# Editing a minibinder against a MarR family regulator

The binder covers a mostly helical surface of a MarR family DNA-binding transcriptional regulator from Bacillales. Nonpolar side chains lie there among arginines, lysines, histidines and a few acidic residues.

Target sequence: MDSPNQHVSIGFLMNQTSRKIIHLLMHRFREYDVTPEQWSVLYQLHKEGGINQKELARRTAKDQPTTARILDLLIKKALIQKQMSENDRRAFIVSLSDKGREITEQIAPIEESTMSEVVAGLEPKHVEQIKQWLHQMNENIDAAMNRKE

Starting minibinder, 93 residues: SRKAKYADFLRAQLKKHAGLDVLDKDIAWYVDLVLRDADSPKEAFGNAFDLVNEPSGLANNPEFVEDVARSFARAAYGTDTDEQVRELIEALR

Computed backbone of the complex, before any changes:
């Protein structure tokens, strides 16, 4: 007999959890008028200072057209700014504005608190282990996608 | 109303593709995200697509892309001709 009407793969669980996390963050961030996708960009810029658009898309796991639309919205909100890259003609370095830094600092503890709720009941050691497993899976996927044969 | 049509669209697409039940207190903000700085249905569609895609992650699935675009066309235009759907999808580039 098949499992009870629940057949669950690790891929399904990961997608379901990711969708639930994003929805919870949408709810929590609405007070600041920032979406989770906009936050993912602001977070990267907070961590790294200036980043070119191609690298930013890679770090946020978004395609370049989606990244461009998010950047346009954030520029209109005056949360980020562009500067010409010295090392890559035709490229701009994107960074937080003063207003963007202020908003990012207000949202960061909310994101941290929300993620603490998400992992509640798990031991810190196991939370760190989950991160390591996810990194390994990402490496395996990258290798599979880059295989030439 | 147009806002009601966009609210219906968002509830349906987020439920279908992401398994999410949008809270009543959040729906007005979701509609605002679609309409913000959008001077045309094509621009609104870009916002709507990003909003539905973020929790689903299905942007590389052509069936997902077409379904979202067709559902949006019905909300925005009242129809979903193949030309309307194609033009919306092309606007994502």
């Amino acid at each position: 007999m098949d499992s009870p009407n629940q057949h669950v793969s690790i891929g399904f669980l990961m997608n379901q959890t990711s969708r639930k996390i994003i929805h919870l963050l949408m709810h929590r961030f609405r007070e600041y008028d920032v979406t989770p996708e906009q936050w993912s960009v602001l977070y990267q810029l907070h961590k790294e200072g200036g980043i070119n658009q191609k690298e930013l898309a890679r770090r946020t796991a978004k395609d370049q057209p989606t990244t461009a639309r998010i950047l346009d919205l954030l520029i209109k909100k005056a949360l980020i700014q562009k500067q010409m890259s010295e090392n890559d003609r035709r490229a701009f370095i994107v960074s937080l504005s003063d207003k963007g830094r202020e908003i990012t600092e207000q949202i960061a503890p909310i994101e941290e608190s929300t993620m603490s709720e998400v992992v509640a009941g798990l031991e810190p050691k196991h939370v760190e282990q989950i991160k390591q497993w996810l990194h390994q899976m990402n490496e395996n996927i990258d290798a599979a996608m880059n295989r030439k044969e | 109303s147009r806002k009601a049509k966009y609210a219906d669209f968002l509830r349906a697409q987020l439920k279908k593709h992401a398994g999410l039940d949008v809270l009543d207190k959040d729906i007005a903000w979701y509609v605002d995200l679609v309409l913000r700085d959008a001077d045309s249905p094509k621009e609104a569609f870009g916002n709507a697509f990003d909003l539905v895609n973020e929790p689903s992650g299905l942007a590389n699935n052509p069936e997902f892309v077409e379904d979202v675009a067709r559902s949006f066309a019905r909300a925005a235009y009242g129809t979903d001709t193949d030309e309307q759907v194609r033009e919306l999808i092309e606007a994502l580039r």

All structures and binding outcomes here are computational predictions, and none has been measured. Each step edits the binder's best design so far and is compared with it.

## Step 1

Leu20→Arg ranks lower, so leucine stays. From a binder loop, it rests against the target's Arg19 and His23. The variant cannot be placed reliably on the target, but a positive charge beside Arg19 is a plausible source of trouble.

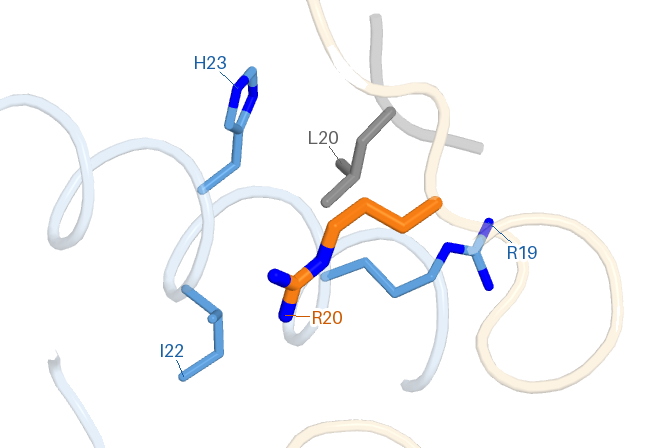
Leu20→Arg, with the old side chain in gray, the new in orange, and target Arg19, Ile22 and His23 in blue. Only one of the repeated predictions is pictured each time, with dashes for its possible hydrogen bonds; the text counts only contacts that most of the models share.

## Step 2

Leu23→Gln ranks about the same and is not kept. This loop leucine lies against target His27, which glutamine only grazes, suggesting that the contact contributes little.

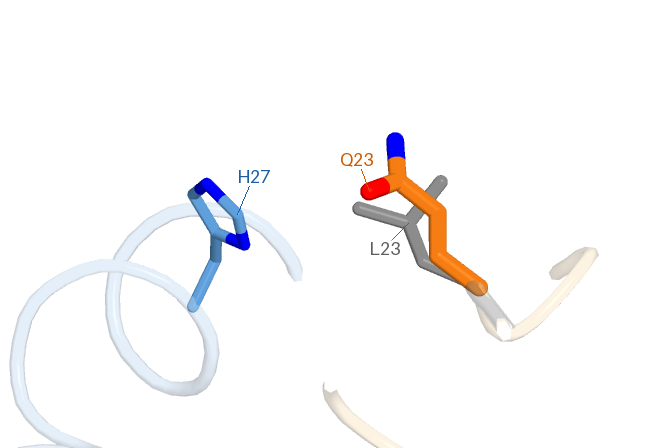
Leu23→Gln beside target His27.

## Step 3

Arg36→Leu is expected to be a much weaker binder. Arginine, on the binder's second helix, forms a salt bridge with target Asp33, despite lying near the target's positive Lys77. Leucine cannot pair charges, which may explain why the variant has no dependable binding position. Arginine stays.

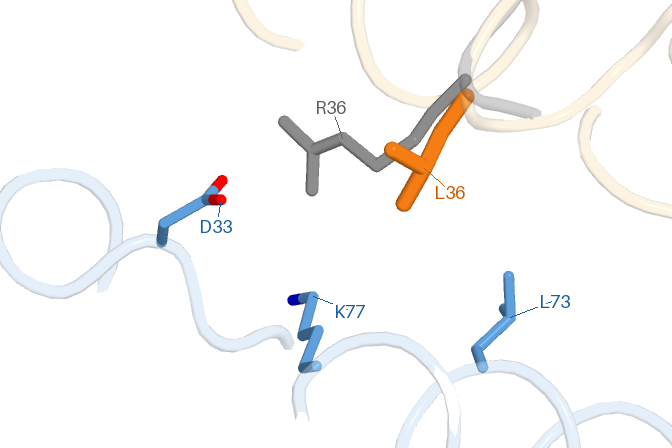
Arg36→Leu, laid onto the earlier design's pose, with target Asp33, Leu73 and Lys77.

## Step 4

Leu20→Ser + Asp26→Tyr + Glu54→Tyr ranks far lower and is dropped. Besides shrinking Leu20, it removes the second helix's Asp26, which hydrogen-bonds to target His27 and forms a salt bridge with target Arg30. It also replaces the third helix's Glu54, which touches target Ile22 and Glu37. The variant's placement is uncertain, and no single edit can be blamed.

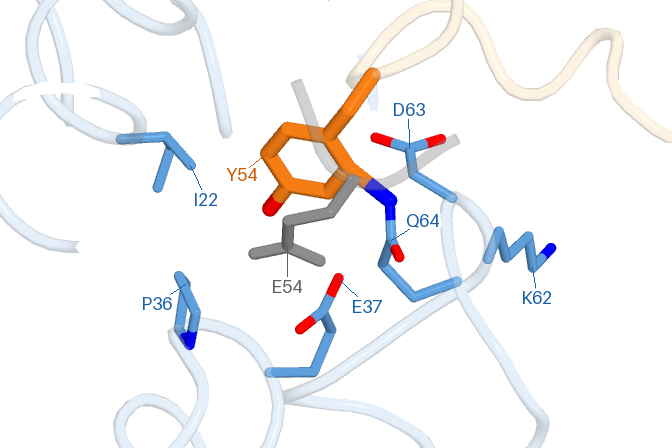
Glu54→Tyr with target residues including Ile22, Pro36 and Glu37.

## Step 5

Asp37→Tyr is expected to be a much stronger binder and becomes the best design so far. The loop aspartate touches target Lys76, while tyrosine lies against both Lys76 and Lys77 and adds a backbone hydrogen bond with Lys76. Lysine has a long hydrocarbon stem beneath its charge, which probably suits an aromatic ring.

Elsewhere, binder Asp39 gains a salt bridge with target Lys76, and binder Asp21 and Lys25 gain backbone hydrogen bonds with target His23 and Arg30, respectively.

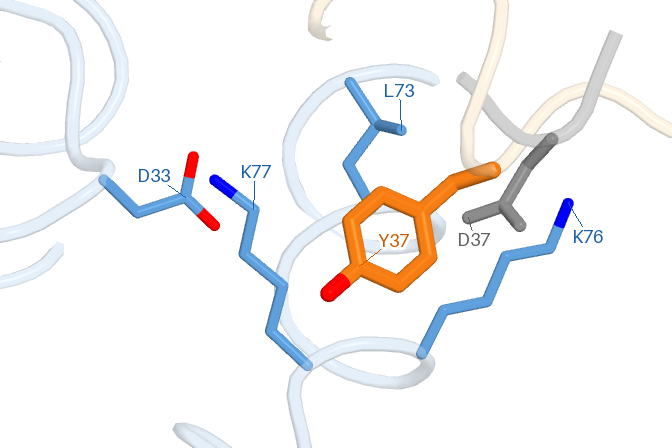
Asp37→Tyr among target Asp33, Leu73, Lys76 and Lys77.

## Step 6

With Leu20→Asn + Tyr37→Ile + Glu54→Gly, the design ranks far lower and is set aside. No trustworthy arrangement of the complex emerges. The edits remove the leucine beside target Arg19 and the ring beside target Lys76, and put flexible glycine in a helix. Any of these could contribute.

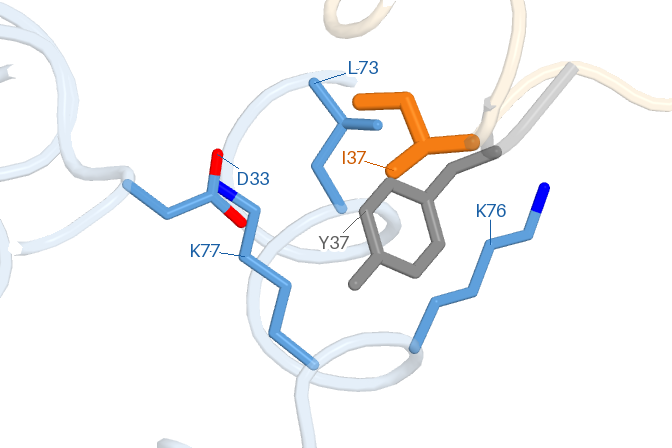
Tyr37→Ile, laid onto the earlier design's pose, with target Asp33, Leu73, Lys76 and Lys77.

## Step 7

Leu33→Met + Asp39→Tyr + Leu51→Ile ranks far lower and is not carried forward. Binder position 33, on the second helix, shifts from target Thr35 to Asp33. Tyrosine at loop position 39 gives up the salt bridge with target Lys76, and position 51, on the third helix, loses its faint contacts. Binder residues 20, 21 and 23 also lose contacts. The effects of the three edits cannot be separated.

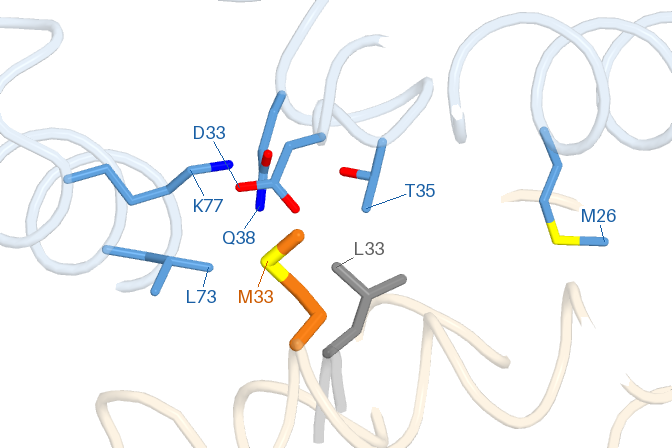
Leu33→Met with target residues including Asp33, Thr35 and Leu73.

## Step 8

Leu14→Tyr ranks higher and is carried forward. Leucine, on the first helix, has no lasting contact with the target, whereas tyrosine just reaches target His23 and Met26. Binder Pro55 also comes to rest against target Arg19. The larger side chain may help seat the binder, though such light contacts hardly settle the explanation.

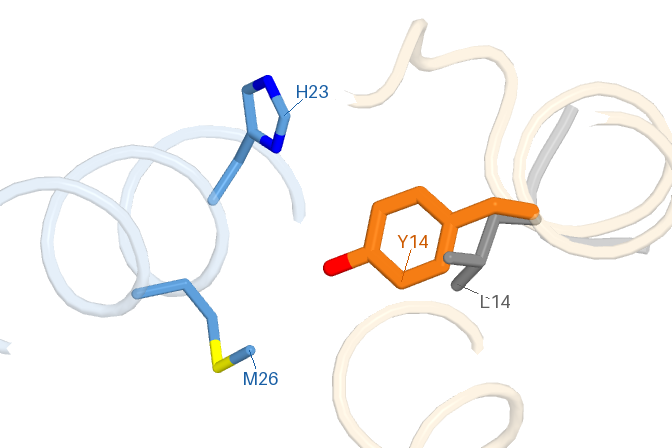
Leu14→Tyr near target His23 and Met26.

## Step 9

Glu43→Asp + Gly46→Ile + Leu92→Lys is expected to be a weaker binder, so it is dropped. On the third helix, the shorter Asp43 loses glutamate's salt bridge with target Lys76, while position 46 still only brushes target Arg69. On the fifth helix, position 92 loses its backbone hydrogen bond with Arg69. Binder Tyr37 and Asp39 also lose their polar links to Lys76, so a thinner network around that lysine may be part of the cost.

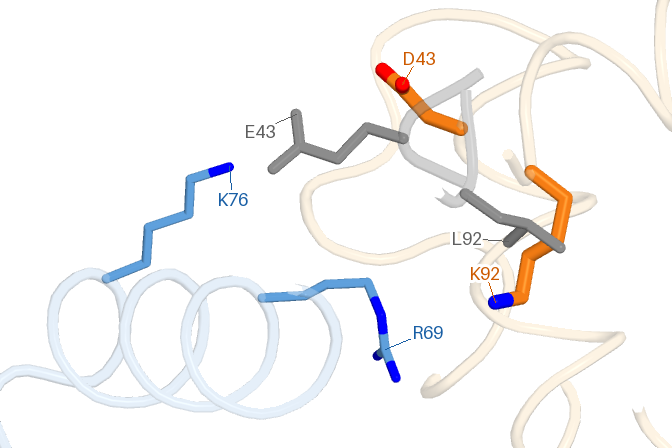
Leu92→Lys + Glu43→Asp with target Arg69 and Lys76.

## Step 10

Tyr30→Leu + Leu33→Met + Arg93→Thr ranks higher, making it the best design so far. Leu30, on the second helix, keeps tyrosine's contact with target Met26, and the terminal position 93 still skims target Pro65. Met33 trades target Thr35 for Asp33, Leu73 and Lys77, and binder Tyr37 gains a hydrogen bond to Asp33, although binder residues 21, 23 and 25 lose contacts.

Methionine's wider reach is a tempting explanation, but the same edit appears in the much lower-ranked step 7. The credit belongs to the combination.

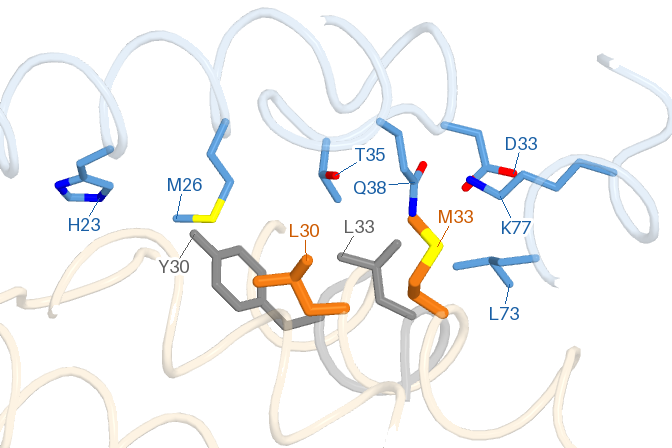
Leu33→Met + Tyr30→Leu with target residues including Met26, Asp33, Leu73 and Lys77.

## Step 11

Asn47→Tyr leaves the ranking essentially unchanged and is not adopted. Asparagine, on the third helix, scarcely reaches target Leu73; tyrosine sits against it and hydrogen-bonds to target Lys76. Meanwhile, binder Met33 loses Leu73 and binder Tyr37 loses its bond to target Asp33, so gains and losses may cancel.

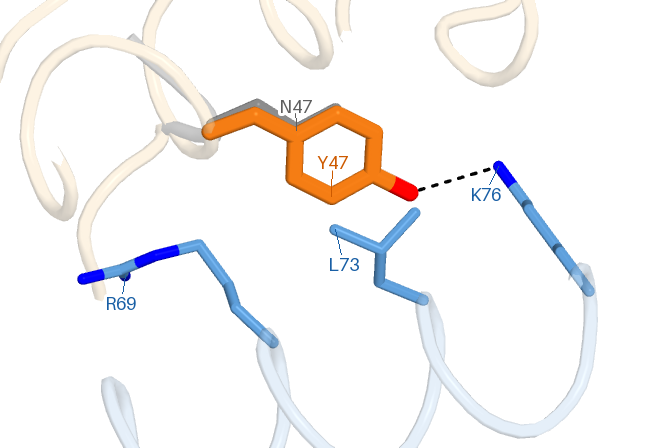
Asn47→Tyr near target Arg69, Leu73 and Lys76.

## Step 12

A much weaker binder is expected from Leu20→Glu + Met33→Ile + Tyr37→Val, which is discarded. Its position on the target is unresolved. Branched side chains may fail to reach target Leu73 and Lys77 as Met33 and Tyr37 do. Position 20 has now fared poorly with positive, neutral polar and negative replacements, suggesting a need for nonpolar packing, though only arginine is tested alone.

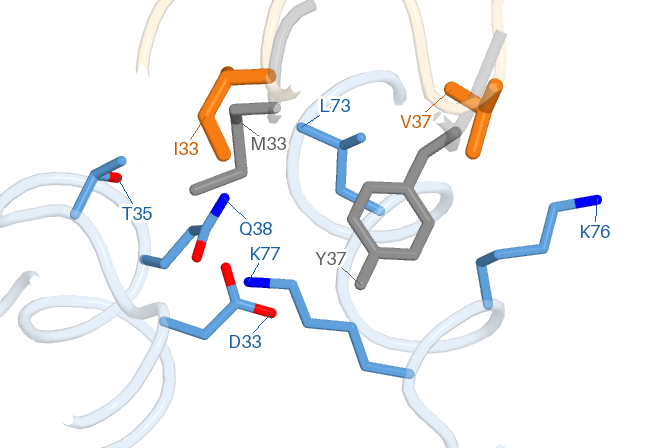
Tyr37→Val + Met33→Ile with target residues including Asp33, Leu73, Lys76 and Lys77.

## Step 13

Glu43→Asp + Asp50→Tyr + Glu54→Trp ranks far lower, and none of these third-helix edits is kept. Position 43 switches its salt bridge from target Lys76 to Arg69. Tyr50 gives up aspartate's salt bridge with Arg69 but spreads over target Glu37, Arg69, Ile70 and Leu73, hydrogen-bonding to Gln38. Trp54 still meets target Ile22 but loses a hydrogen bond to the backbone of target Glu37. Binder Asp39 also loses its salt bridge with Lys76. The added aromatic packing apparently cannot replace these polar links.

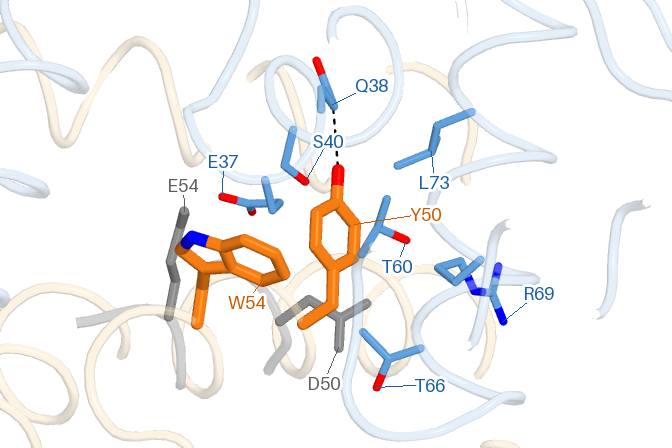
Glu54→Trp + Asp50→Tyr with target residues including Glu37, Gln38, Arg69 and Leu73.

## Step 14

Met33→His ranks about level with the best design so far, so methionine stays. Histidine retains contact with target Leu73, exchanges target Asp33 for Thr35, and hydrogen-bonds to target Gln38 and Lys77. This partly polar patch seems to accept either side chain.

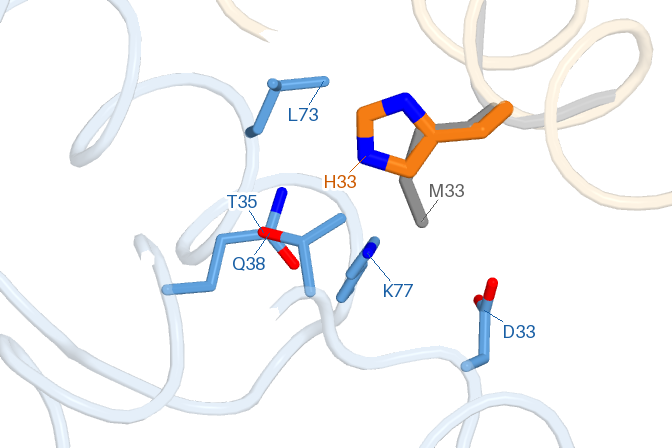
Met33→His among target Asp33, Thr35, Gln38, Leu73 and Lys77.

## Step 15

Leu23→Ile makes no real difference to the ranking and is left out. Both side chains make only glancing contact with target His27, and binder Met33 slips off target Leu73 without evident cost. As in step 2, this loop position appears tolerant.

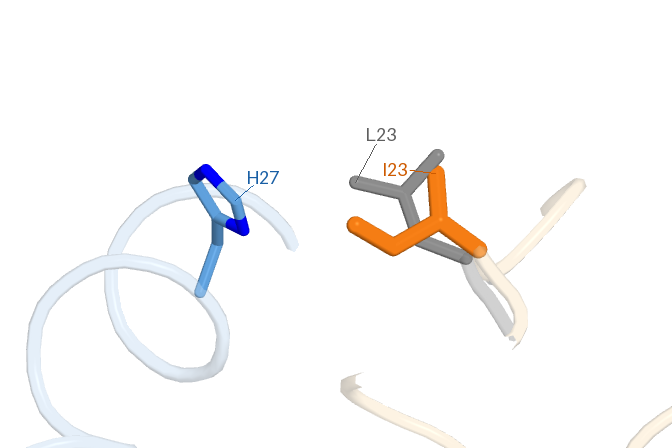
Leu23→Ile beside target His27.

## Step 16

Trp29→Asp is expected to be a far weaker binder, and tryptophan stays. From the second helix, it covers target Met26, Arg30, Asp33, Val34 and Thr35 and hydrogen-bonds to Asp33. Aspartate merely brushes Arg30, and binder Met33 loses target Leu73 and Lys77. A small acid probably cannot fill the space left by the broad ring.

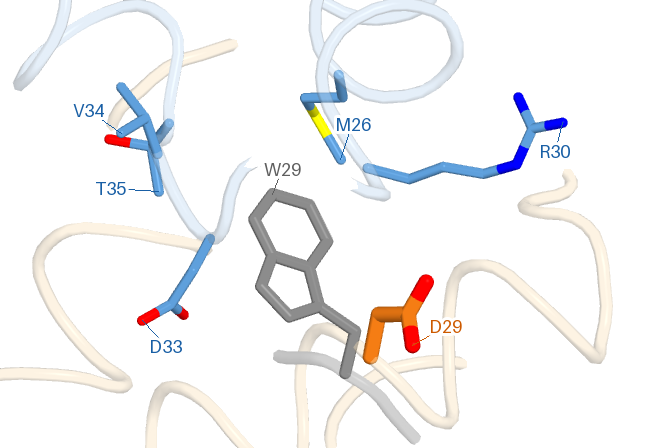
Trp29→Asp with target Met26, Arg30, Asp33, Val34 and Thr35.

## What this target wants

The overall best design comes from step 10 and carries Leu14→Tyr + Tyr30→Leu + Leu33→Met + Asp37→Tyr + Arg93→Thr. It ranks far higher than the start, and its interface is predicted with confidence.

Final sequence: SRKAKYADFLRAQYKKHAGLDVLDKDIAWLVDMVLRYADSPKEAFGNAFDLVNEPSGLANNPEFVEDVARSFARAAYGTDTDEQVRELIEALT

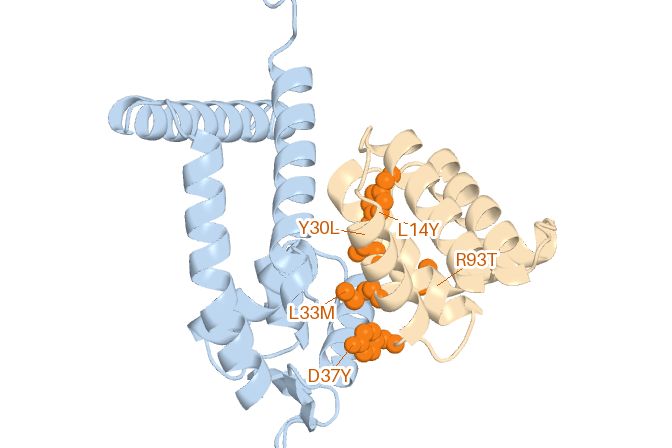
The final complex, with the target in pale blue, the binder in pale orange, and side chains that differ from the start as orange spheres.

The predictions favor two aromatic anchors on the binder: Trp29 across the target surface from Met26 to Thr35, and Tyr37 against target Leu73, Lys76 and Lys77. They also favor nonpolar Leu20 beside target Arg19 and His23, tyrosine at position 14, and arginine over leucine at 36, although Arg36's starting salt bridge is not among the final contacts.

Combined edits suggest, less directly, keeping the binder's acids: Asp26 for target Arg30, Asp39 and Glu43 for target Lys76, Asp50 for target Arg69, and Glu54 for the backbone of target Glu37. Binder positions 23, 33 and 47 allow some variety. The predictions weigh against shrinking the anchors, making position 20 polar, and trading established salt bridges or hydrogen bonds for bulk.